Antibody Fv substitutions against flagellar protein FliT

The binder covers a helical surface of FliT, a flagellar protein from Vibrionaceae. Exposed phenylalanine, leucine, isoleucine and alanine side chains form nonpolar patches there, set among polar and charged residues, many of them glutamates.

Target sequence: MSLDDVEVQMKHYIDSLEEFREVLFKRQLQWFELVEQQLDLMTPDKRREIAPYISEFNEDLAQLNTLIPNISEPLNHRLVLLRRYLNDD

Starting Fv: VH: QVQLRESGPGLVKPSQTLSLTCTVSGDSIIKRRLFWNWIRQRPGRGLEWIGYIFLEEYTLYNPSLRSRIAISLETAKNQLSLRLSSVSAADTAIYYCARLLLREFGNLIILYFDFWGQGTLVTVSS VL: DIQMTQSPSSLSASVGDRVTITCRASHNVLNILNWYQQKPGKAPKLLIYAISKLQSGVPSRFSGSGSRTDFTLTISSLQPEDFAAYYCQQLGVFPFTFGQGTRLEIK

Predicted starting complex, target first:
């Protein structure tokens, strides 16, 4: 494995994290659609009863969307440093 | 035509609770793919998203304000409300209500604020 | 929070000039980026959504481009009514954030 191969693999890991974040975001759109459909079929009392579970899940998805950049940004910095080294040579 | 209008007191004392109401006309506040938001504009700070509610119960708040915010719907009056507790001078701002539209077209995700109220100035002062 | 940094913070230009405003996100915003115009005493008005799509009723002299973290709003031939503040906004990373704004003055 060459240093160029290492750079390619580092980029693949970073890209995979962003692809995963995008998949989760699109799943959240499907989640809103499903929730709207099911809630229209429920009584107001049932909607109120389940609301905390749905809201907490939505909040957790939002927090995950924040946490992934917090991990991927340091990894990207490492990639930038390697590219600088390789271009200097 | 969809119209949003904010109302509430223009002056609030420190440590009290700021309460605003947004009245929506020309559309129902209970619709799919619509999120009802509060956004504020502080002097010299630009625009800040406060939070949203969709349907009646499902909220998401800016973490910077989460402990002090409550957003709710009054569906019988077609109204959105904001309560912001323990205010200080830093909460002086123009407060807007806004509708966030969500659409999906193929792989394209569309999210934007398509209608805004005119805004209401709230001053926090002794 | 994702920082949205606009450049320049303010700018003066003449009628007919080509104006370019940039917006840089501190992280990939999944191409969910909008531009708003705000005239004095008024609420913001949507100009461009999804990076490059013009909202209905927006003059064709406005255009947007970019991807991931680097975005541009262009006014191809500045008109007197374009005096305003301009804001970029992202909704690809929680919480939703706006750029600090660009004031455009026409002289």
């Amino acid at each position: 494995m060459s240093l160029d191969d290492v750079e390619v693999q580092m980029k693949h890991y970073i890209d995979s994290l962003e692809e995963f974040r995008e998949v989760l975001f699109k799943r959240q759109l499907q989640w809103f659609e499903l929730v709207e459909q099911q809630l229209d079929l429920m009584t107001p009392d049932k909607r109120r009863e389940i609301a905390p579970y749905i809201s907490e899940f939505n909040e957790d998805l939002a927090q995950l969307n924040t946490l992934i950049p917090n991990i991927s940004e340091p990894l990207n910095h490492r990639l930038v440093l390697l590219r600088r080294y390789l271009n200097d040579d | 035509q969809v119209q949003l209008r904010e109302s509430g007191p223009g002056l609030v004392k420190p440590s009290q609770t700021l309460s605003l109401t947004c009245t929506v006309s020309g559309d129902s506040i209970i619709k799919r793919r619509l999120f009802w938001n509060w956004i504020r504009q502080r002097p010299g700070r630009g625009l800040e998203w406060i939070g949203y509610i969709f349907l009646e119960e499902y909220t998401l708040y800016n973490p910077s304000l989460r402990s002090r915010i409550a957003i709710s719907l009054e569906t019988a009056k077609n109204q959105l409300s904001l309560r912001l507790s323990s205010v200080s001078a830093a909460d002086t701002a123009i407060y807007y209500c806004a509708r966030l539209l969500l659409r999906e077209f193929g792989n394209l995700i569309i999210l934007y604020f398509d209608f805004w109220g005119q805004g209401t100035l709230v001053t926090v002062s002794s | 929070d994702i920082q949205m940094t606009q450049s320049p913070s303010s700018l003066s230009a003449s009628v007919g000039d080509r104006v370019t405003i940039t917006c840089r996100a501190s992280h990939n915003v999944l191409n969910i980026l909008n531009w708003y115009q705000q005239k004095p005493g008024k609420a913001p008005k949507l100009l461009i959504y999804a990076i490059s799509k013009l909202q209905s009723g927006v003059p064709s002299r406005f255009s947007g481009s970019g991807s991931r973290t680097d975005f541009t709003l262009t006014i191809s031939s500045l008109q007197p009514e374009d005096f305003a503040a301009y804001y970029c906004q992202q909704l690809g990373v929680f919480p939703f954030t706006f750029g600090q704004g660009t004031r455009l003055e026409i002289k």

Binder residues are marked HC (heavy chain) or LC (light chain), and numbering is sequential along each chain rather than by an antibody scheme. At the start, HC CDR-H1 and CDR-H2 cover target residues from F32 to A62, and CDR-H3 meets target F25, K26 and L29. The LC loops lie over target E18 to F25 and A62 to E73. All structures and outcomes here are computed predictions, not measurements. Each candidate is compared with its parent, the best design so far.

1. LC L91V with LC V93P gives a far poorer predicted binder than the starting design. In the parent these CDR-L3 residues make only glancing contact, LC L91 with target F25 and LC V93 with target R21, N65 and P69. The candidate cannot be placed reliably on the target. Such light contacts do not explain the loss; a change in loop shape might, since proline restricts the backbone. Neither substitution is kept.

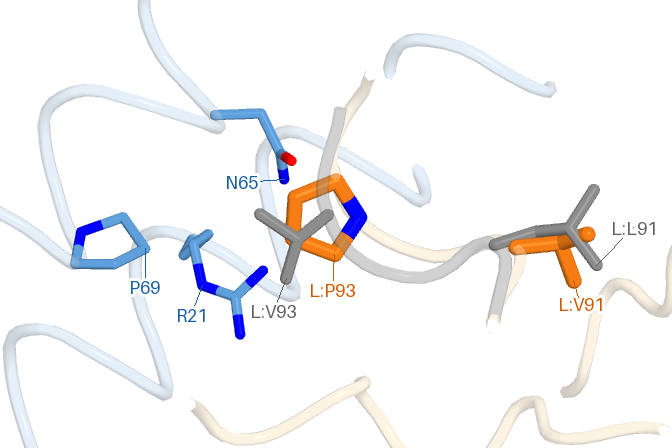
LC V93P and L91V, overlaid on the parent's pose near target R21, N65 and P69, with old side chains gray, new ones orange and target residues blue. Here and below, any dashes link polar atoms that lie close in one sampled model; the description keeps to bonds found in a majority of the models.

2. With HC R32S, predicted binding is about the same. The CDR-H1 arginine rests against target E36 and forms a salt bridge with target D40. Serine gives up the bridge but stays against E36 and hydrogen-bonds to it, while HC R33 loses its backbone hydrogen bond to that glutamate. The exchange appears roughly even, and the parent stays.

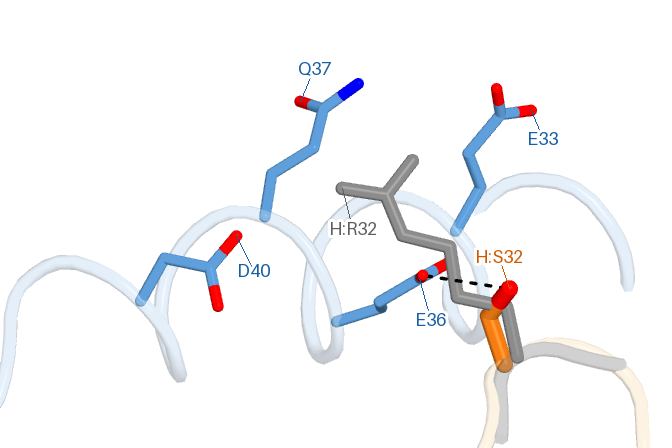
HC R32S with target E33, E36, Q37 and D40.

3. The candidate carrying HC L102M is a better predicted binder. Leucine at this CDR-H3 position contacts target L29, whereas methionine reaches both L29 and F32. The longer, flexible side chain probably fits this nonpolar patch more fully. Elsewhere, LC F94 gains packing and a backbone-to-backbone hydrogen bond with target N65, while HC Y52, LC H27 and LC G92 lose hydrogen bonds. This candidate becomes the parent.

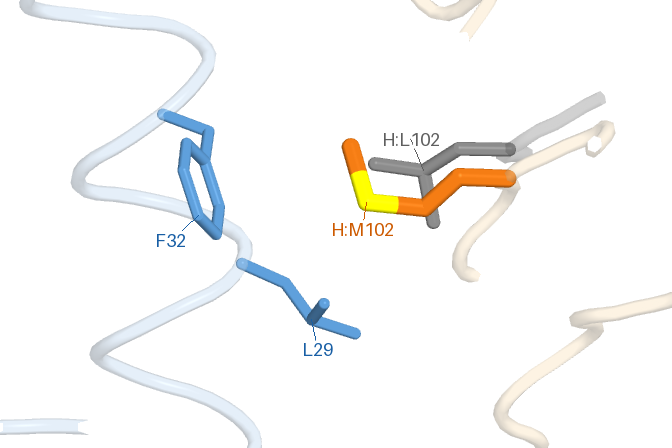
HC L102M beside target L29 and F32.

4. HC F54Q makes a poorer predicted binder. The CDR-H2 phenylalanine lies against target F32 and E36. Glutamine keeps the E36 contact and adds a hydrogen bond there, but leaves F32. HC R32 gains a salt bridge with target E33, and LC F94 loses its backbone bond to target N65. The new polar contacts apparently do not make up for the aromatic packing, and phenylalanine is retained.

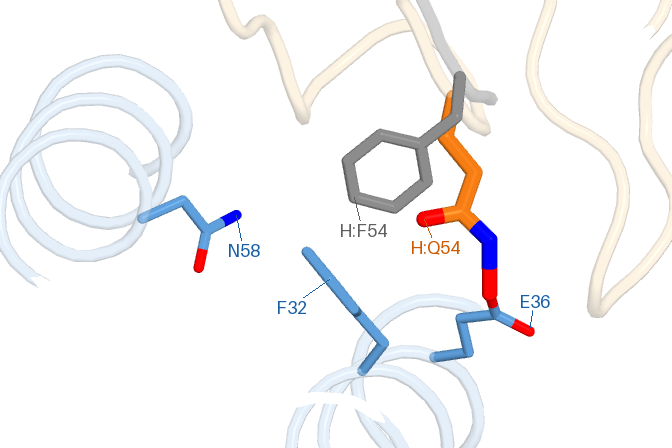
HC F54Q with target F32, E36 and N58.

5. HC Y58K yields a much poorer predicted binder. The CDR-H2 tyrosine sits on a nonpolar patch of target L39, A51 and I54, and with lysine no dependable complex emerges. A likely reason is the cost of losing the ring's packing and bringing a charge against hydrophobic side chains. The parent is unchanged.

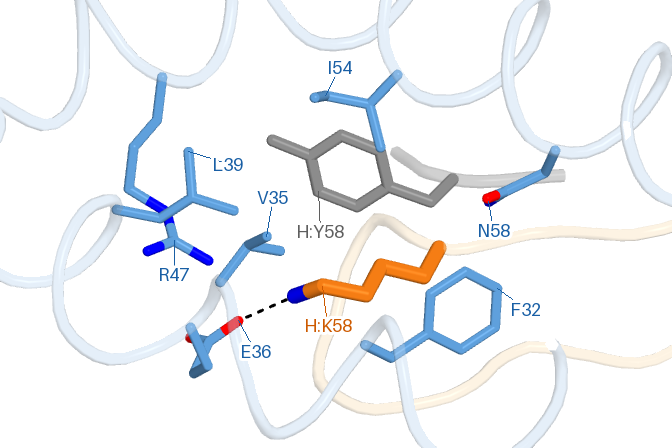
HC Y58K among target F32, V35, L39, R47 and I54.

6. Together, HC E57R and HC I109V produce a far poorer predicted binder. In the parent, HC E57 touches target R48 and A51, while HC I109 in CDR-H3 covers target F25, K26 and L29. The candidate's placement is uncertain. Reversing a charge next to target R48 could cause repulsion, but this pair does not separate that effect from shortening the isoleucine. The candidate is dropped.

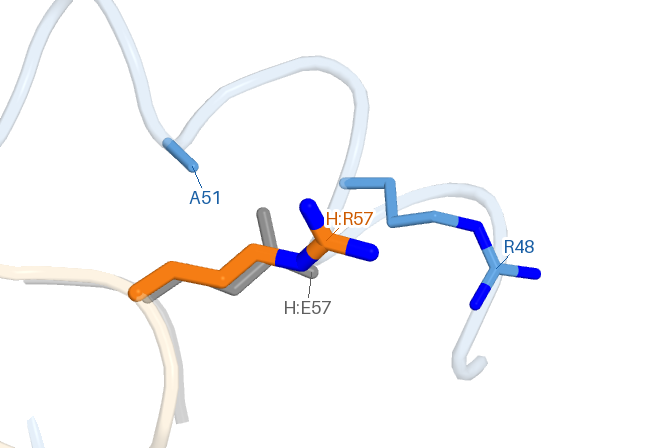
HC E57R near target R48 and A51.

7. Pairing HC T59I with LC F94E results in a much poorer predicted binder. HC T59 only grazes target S55 and E59. LC F94 is more engaged, lying against target A62 and N65 with backbone hydrogen bonds to N65 and T66. No reliable new contacts can be read. Replacing that ring with a carboxylate on an acidic surface is a plausible cause, though either substitution could contribute. The parent stands.

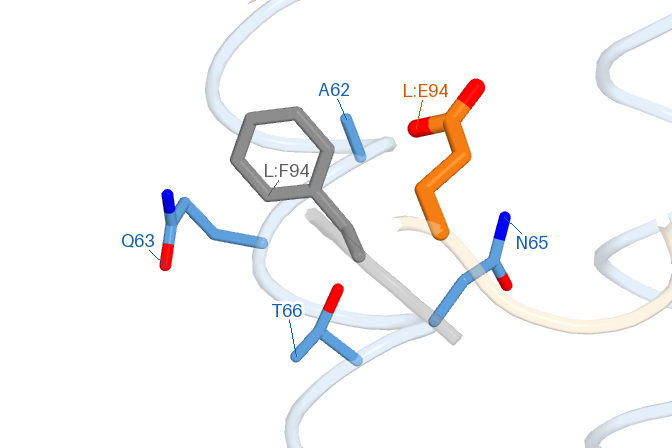
LC F94E with target A62, Q63, N65 and T66.

8. HC L55H is neither a better nor a poorer predicted binder. The CDR-H2 leucine leans on target E36, while histidine instead contacts target L39 and hydrogen-bonds to D40. The position seems able to trade one set of contacts for another with little consequence. Leucine stays.

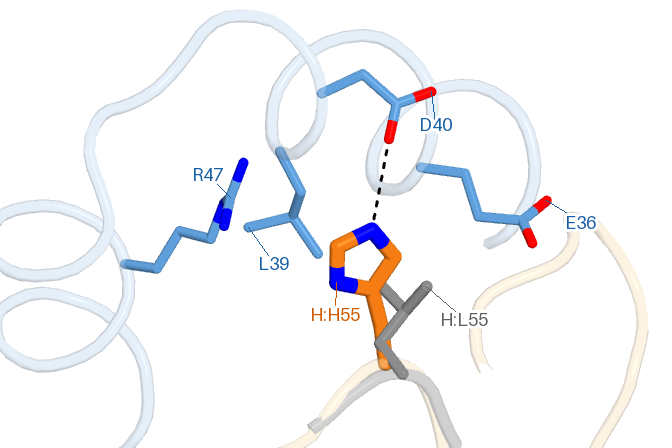
HC L55H with target E36, L39, D40 and R47.

9. HC R32K plus LC N28R is a far poorer predicted binder. In the parent, HC R32 contacts target E36 and pairs with D40, and LC N28 in CDR-L1 has a backbone hydrogen bond to target R21. The candidate has no well-defined position on the target. Lysine preserves the charge at a site that already tolerates serine, so suspicion falls on the new LC arginine near target R21, although it is not tested alone. Both are discarded.

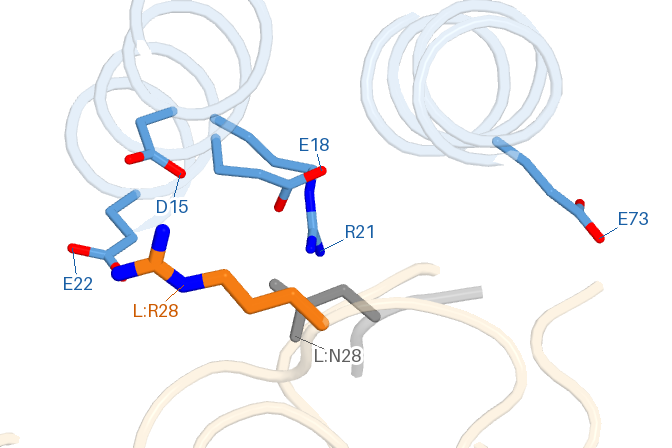
LC N28R with target D15, E18, R21, E22 and E73.

10. Combining HC L60Y with LC N28R also gives a far poorer predicted binder. The parent's HC L60 lies against target E59 and A62, and its LC N28 bonds to target R21; the candidate's contacts are too uncertain to describe. The recurrence of LC N28R suggests that a long, positive side chain fits badly despite nearby acidic residues, but tyrosine may cause crowding of its own. The parent is retained.

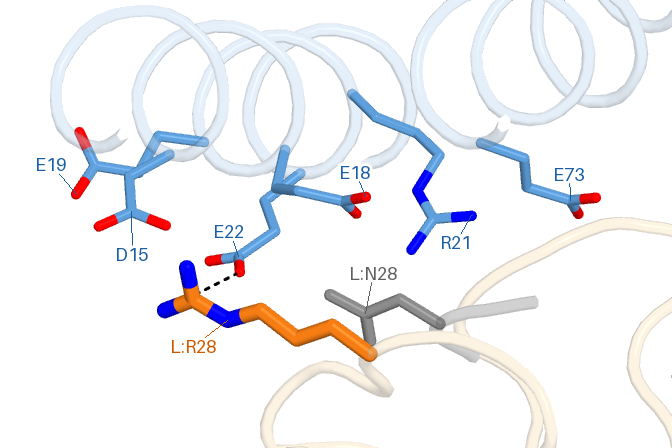
LC N28R among target D15, E18, E19, R21, E22 and E73.

11. With HC Y58F and HC L111Q, the candidate is a better predicted binder. Phenylalanine keeps the tyrosine's contacts with target L39, A51 and I54, so the hydroxyl looks dispensable. In CDR-H3, leucine's packing against target F25 dwindles to a light touch with glutamine. HC Y52 regains its hydrogen bond to target N58, and HC I109 loses contact with target L29. A less polar ring may suit its patch, but the contacts do not settle which substitution helps. Both pass into the new parent.

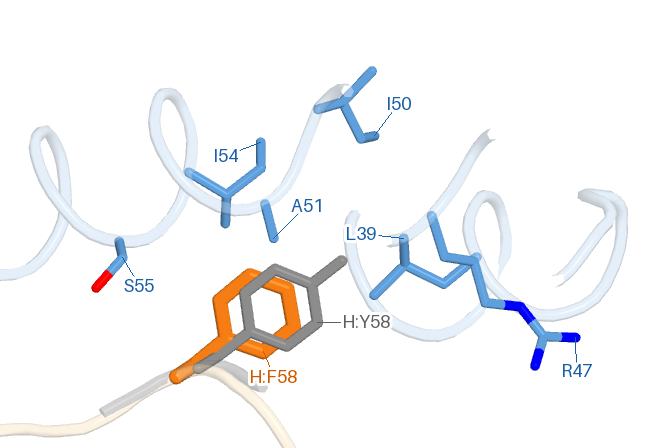
HC Y58F with target L39, R47, I50, A51, I54 and S55.

12. LC N28H and LC V93Q make a much poorer predicted binder. In the current parent, LC N28 hydrogen-bonds to target E18 and has backbone hydrogen bonds with R21 and E73, while LC V93 rests on target P69. The candidate lacks a trustworthy bound arrangement. Histidine could disturb the polar network, or glutamine could spoil the small nonpolar contact. Neither is carried forward.

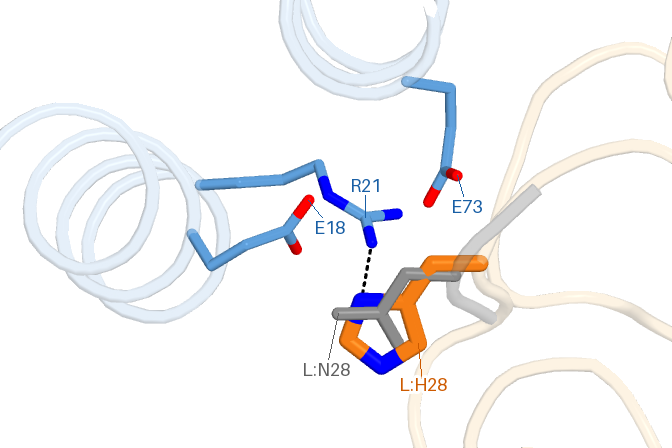
LC N28H near target E18, R21 and E73.

13. Introducing HC I109Y with LC F94Y leaves a poorer predicted binder. HC I109 contacts target E22, F25 and K26, whereas tyrosine contacts K26 and L29, and HC N107 loses its hydrogen bond to target K26. LC Y94 keeps target A62 and T66 but loses the packing and backbone bond with N65. Both larger side chains seem to fit less well, and their shares of the loss are unresolved. The parent stays.

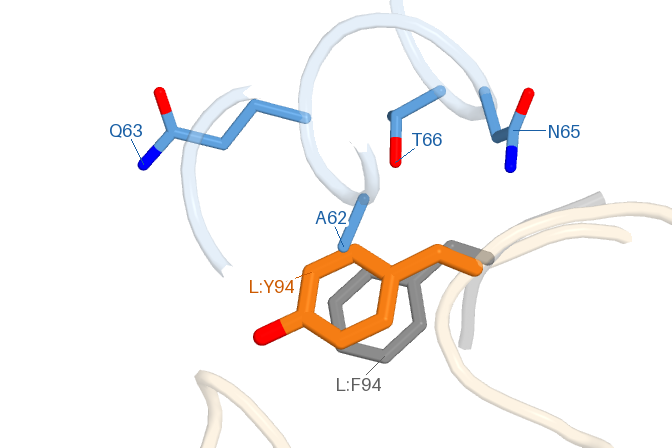
LC F94Y with target A62, Q63, N65 and T66.

14. The candidate with HC R32N and LC G92Y is a far poorer predicted binder. The parent has HC R32 against target E36 and D40, and a backbone hydrogen bond between LC G92 and target R21. No credible complex is modelled for the candidate. Given the earlier tolerance of HC R32S, the likelier problem is a bulky ring replacing glycine in CDR-L3, though the pair cannot prove it. Both are set aside.

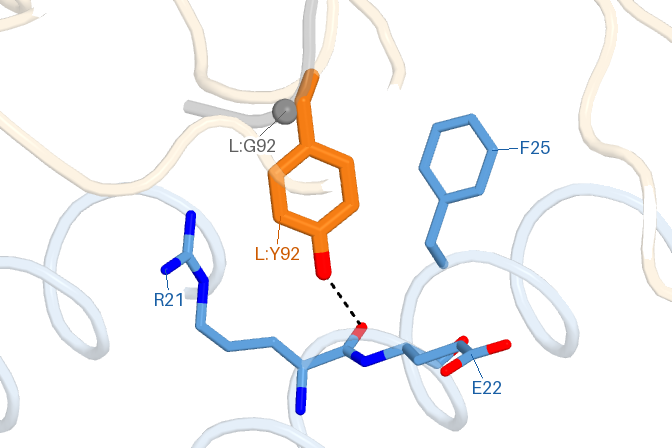
LC G92Y beside target R21, E22 and F25.

15. HC F58I together with HC I109V gives a better predicted binder. HC I58 keeps target I54 and exchanges L39 and A51 for N58, and neighbouring HC T59 gains a backbone hydrogen bond to target S55. HC V109 keeps target F25 and K26 and exchanges E22 for L29, while HC E104 and HC N107 lose their contacts with target K26. Compact, branched side chains may let the loops settle more favorably, but neither can take sole credit. Valine's presence here also points toward HC E57R as the trouble in candidate 6. This pair is adopted into the parent.

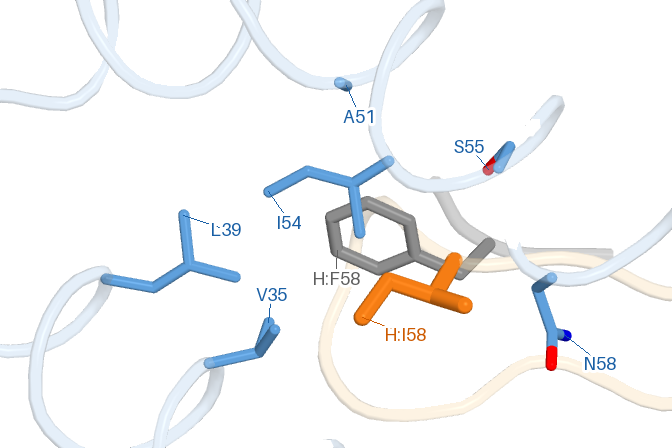
HC F58I among target V35, L39, A51, I54, S55 and N58.

16. HC R32S, made on the new parent, gives a comparable predicted binder. The arginine now rests on target E36 without a salt bridge to D40. Serine replaces that packing with side-chain and backbone hydrogen bonds to E36, while HC F54 loses contact with target E36 and LC L30 with target E22. Gains and losses again appear to cancel, and arginine remains.

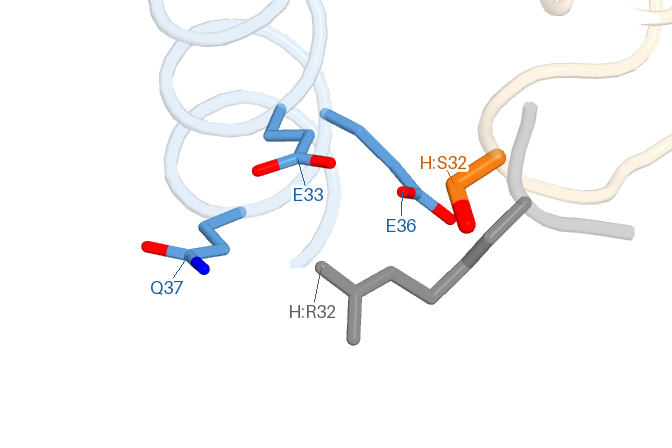
HC R32S with target E33, E36 and Q37.

17. HC L60K turns the parent into a much poorer predicted binder. Leucine lies against target E59 and A62, and the lysine candidate cannot be positioned with confidence. Although lysine could in principle pair with the glutamate, the result suggests that this site depends on snug nonpolar packing against the helix. Leucine is kept.

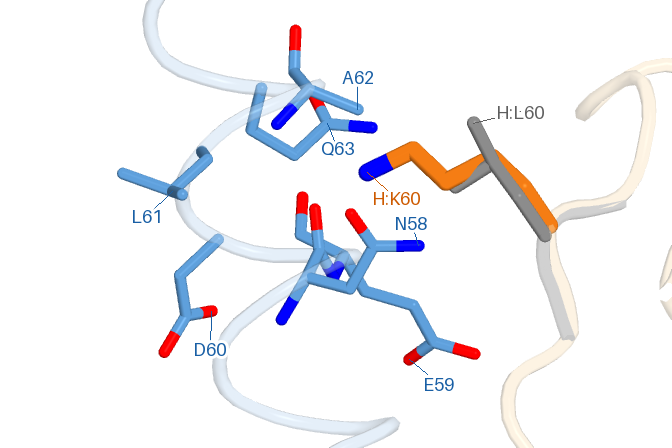
HC L60K, overlaid on the parent's pose near target N58, E59, A62 and Q63.

The best design overall is candidate 15, which differs from the start by HC Y58I, L102M, I109V and L111Q. It is a far better predicted binder than the starting Fv, and its interface is modelled with confidence.

Final Fv: VH: QVQLRESGPGLVKPSQTLSLTCTVSGDSIIKRRLFWNWIRQRPGRGLEWIGYIFLEEITLYNPSLRSRIAISLETAKNQLSLRLSSVSAADTAIYYCARLLMREFGNLVIQYFDFWGQGTLVTVSS VL: DIQMTQSPSSLSASVGDRVTITCRASHNVLNILNWYQQKPGKAPKLLIYAISKLQSGVPSRFSGSGSRTDFTLTISSLQPEDFAAYYCQQLGVFPFTFGQGTRLEIK

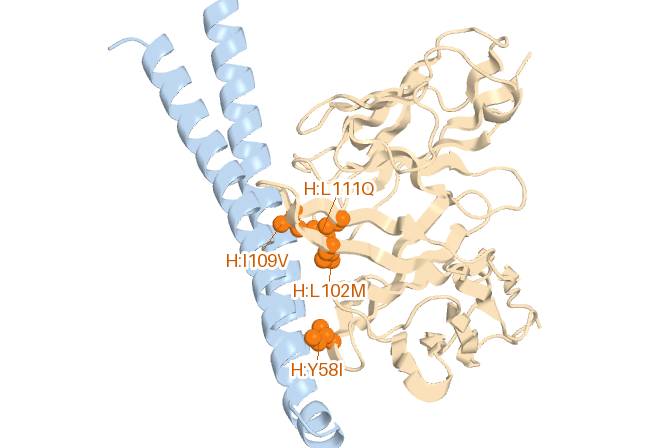
The whole final complex, with the target pale blue, the binder pale orange and side chains that differ from the start as orange spheres.

For this target, the predictions favor well-fitted hydrophobic side chains on the exposed helices. Target F32 is best served by methionine at HC 102 and phenylalanine at HC 54, alongside HC F35. The patch around target I54 takes a nonpolar residue at HC 58, and target F25, K26 and L29 take a compact one at HC 109, with isoleucine and valine the best pairing tried. Leucine at HC 60 and phenylalanine at LC 94 cover the area around target A62.

Polar contacts surround this core in the favored model. LC N28 and LC G92 hydrogen-bond to target R21, and HC Y52 to target N58. Salt bridges join HC R33 to target E33, HC E56 to target R47, HC R66 to target E59, and LC R68 to target D15 and E18, though none of these bridges is probed by substitution. HC 32 accepts serine and HC 55 accepts histidine, without predicted gain.

The predictions argue most directly against lysine at HC 58 or HC 60 and glutamine at HC 54. With less certainty, because the evidence comes from pairs, they also disfavor arginine at HC 57, tyrosine at HC 109, larger residues at LC 28 and changes across LC 91 to 94. They favor preserving the LC loops and refining the shape of the HC's nonpolar contacts.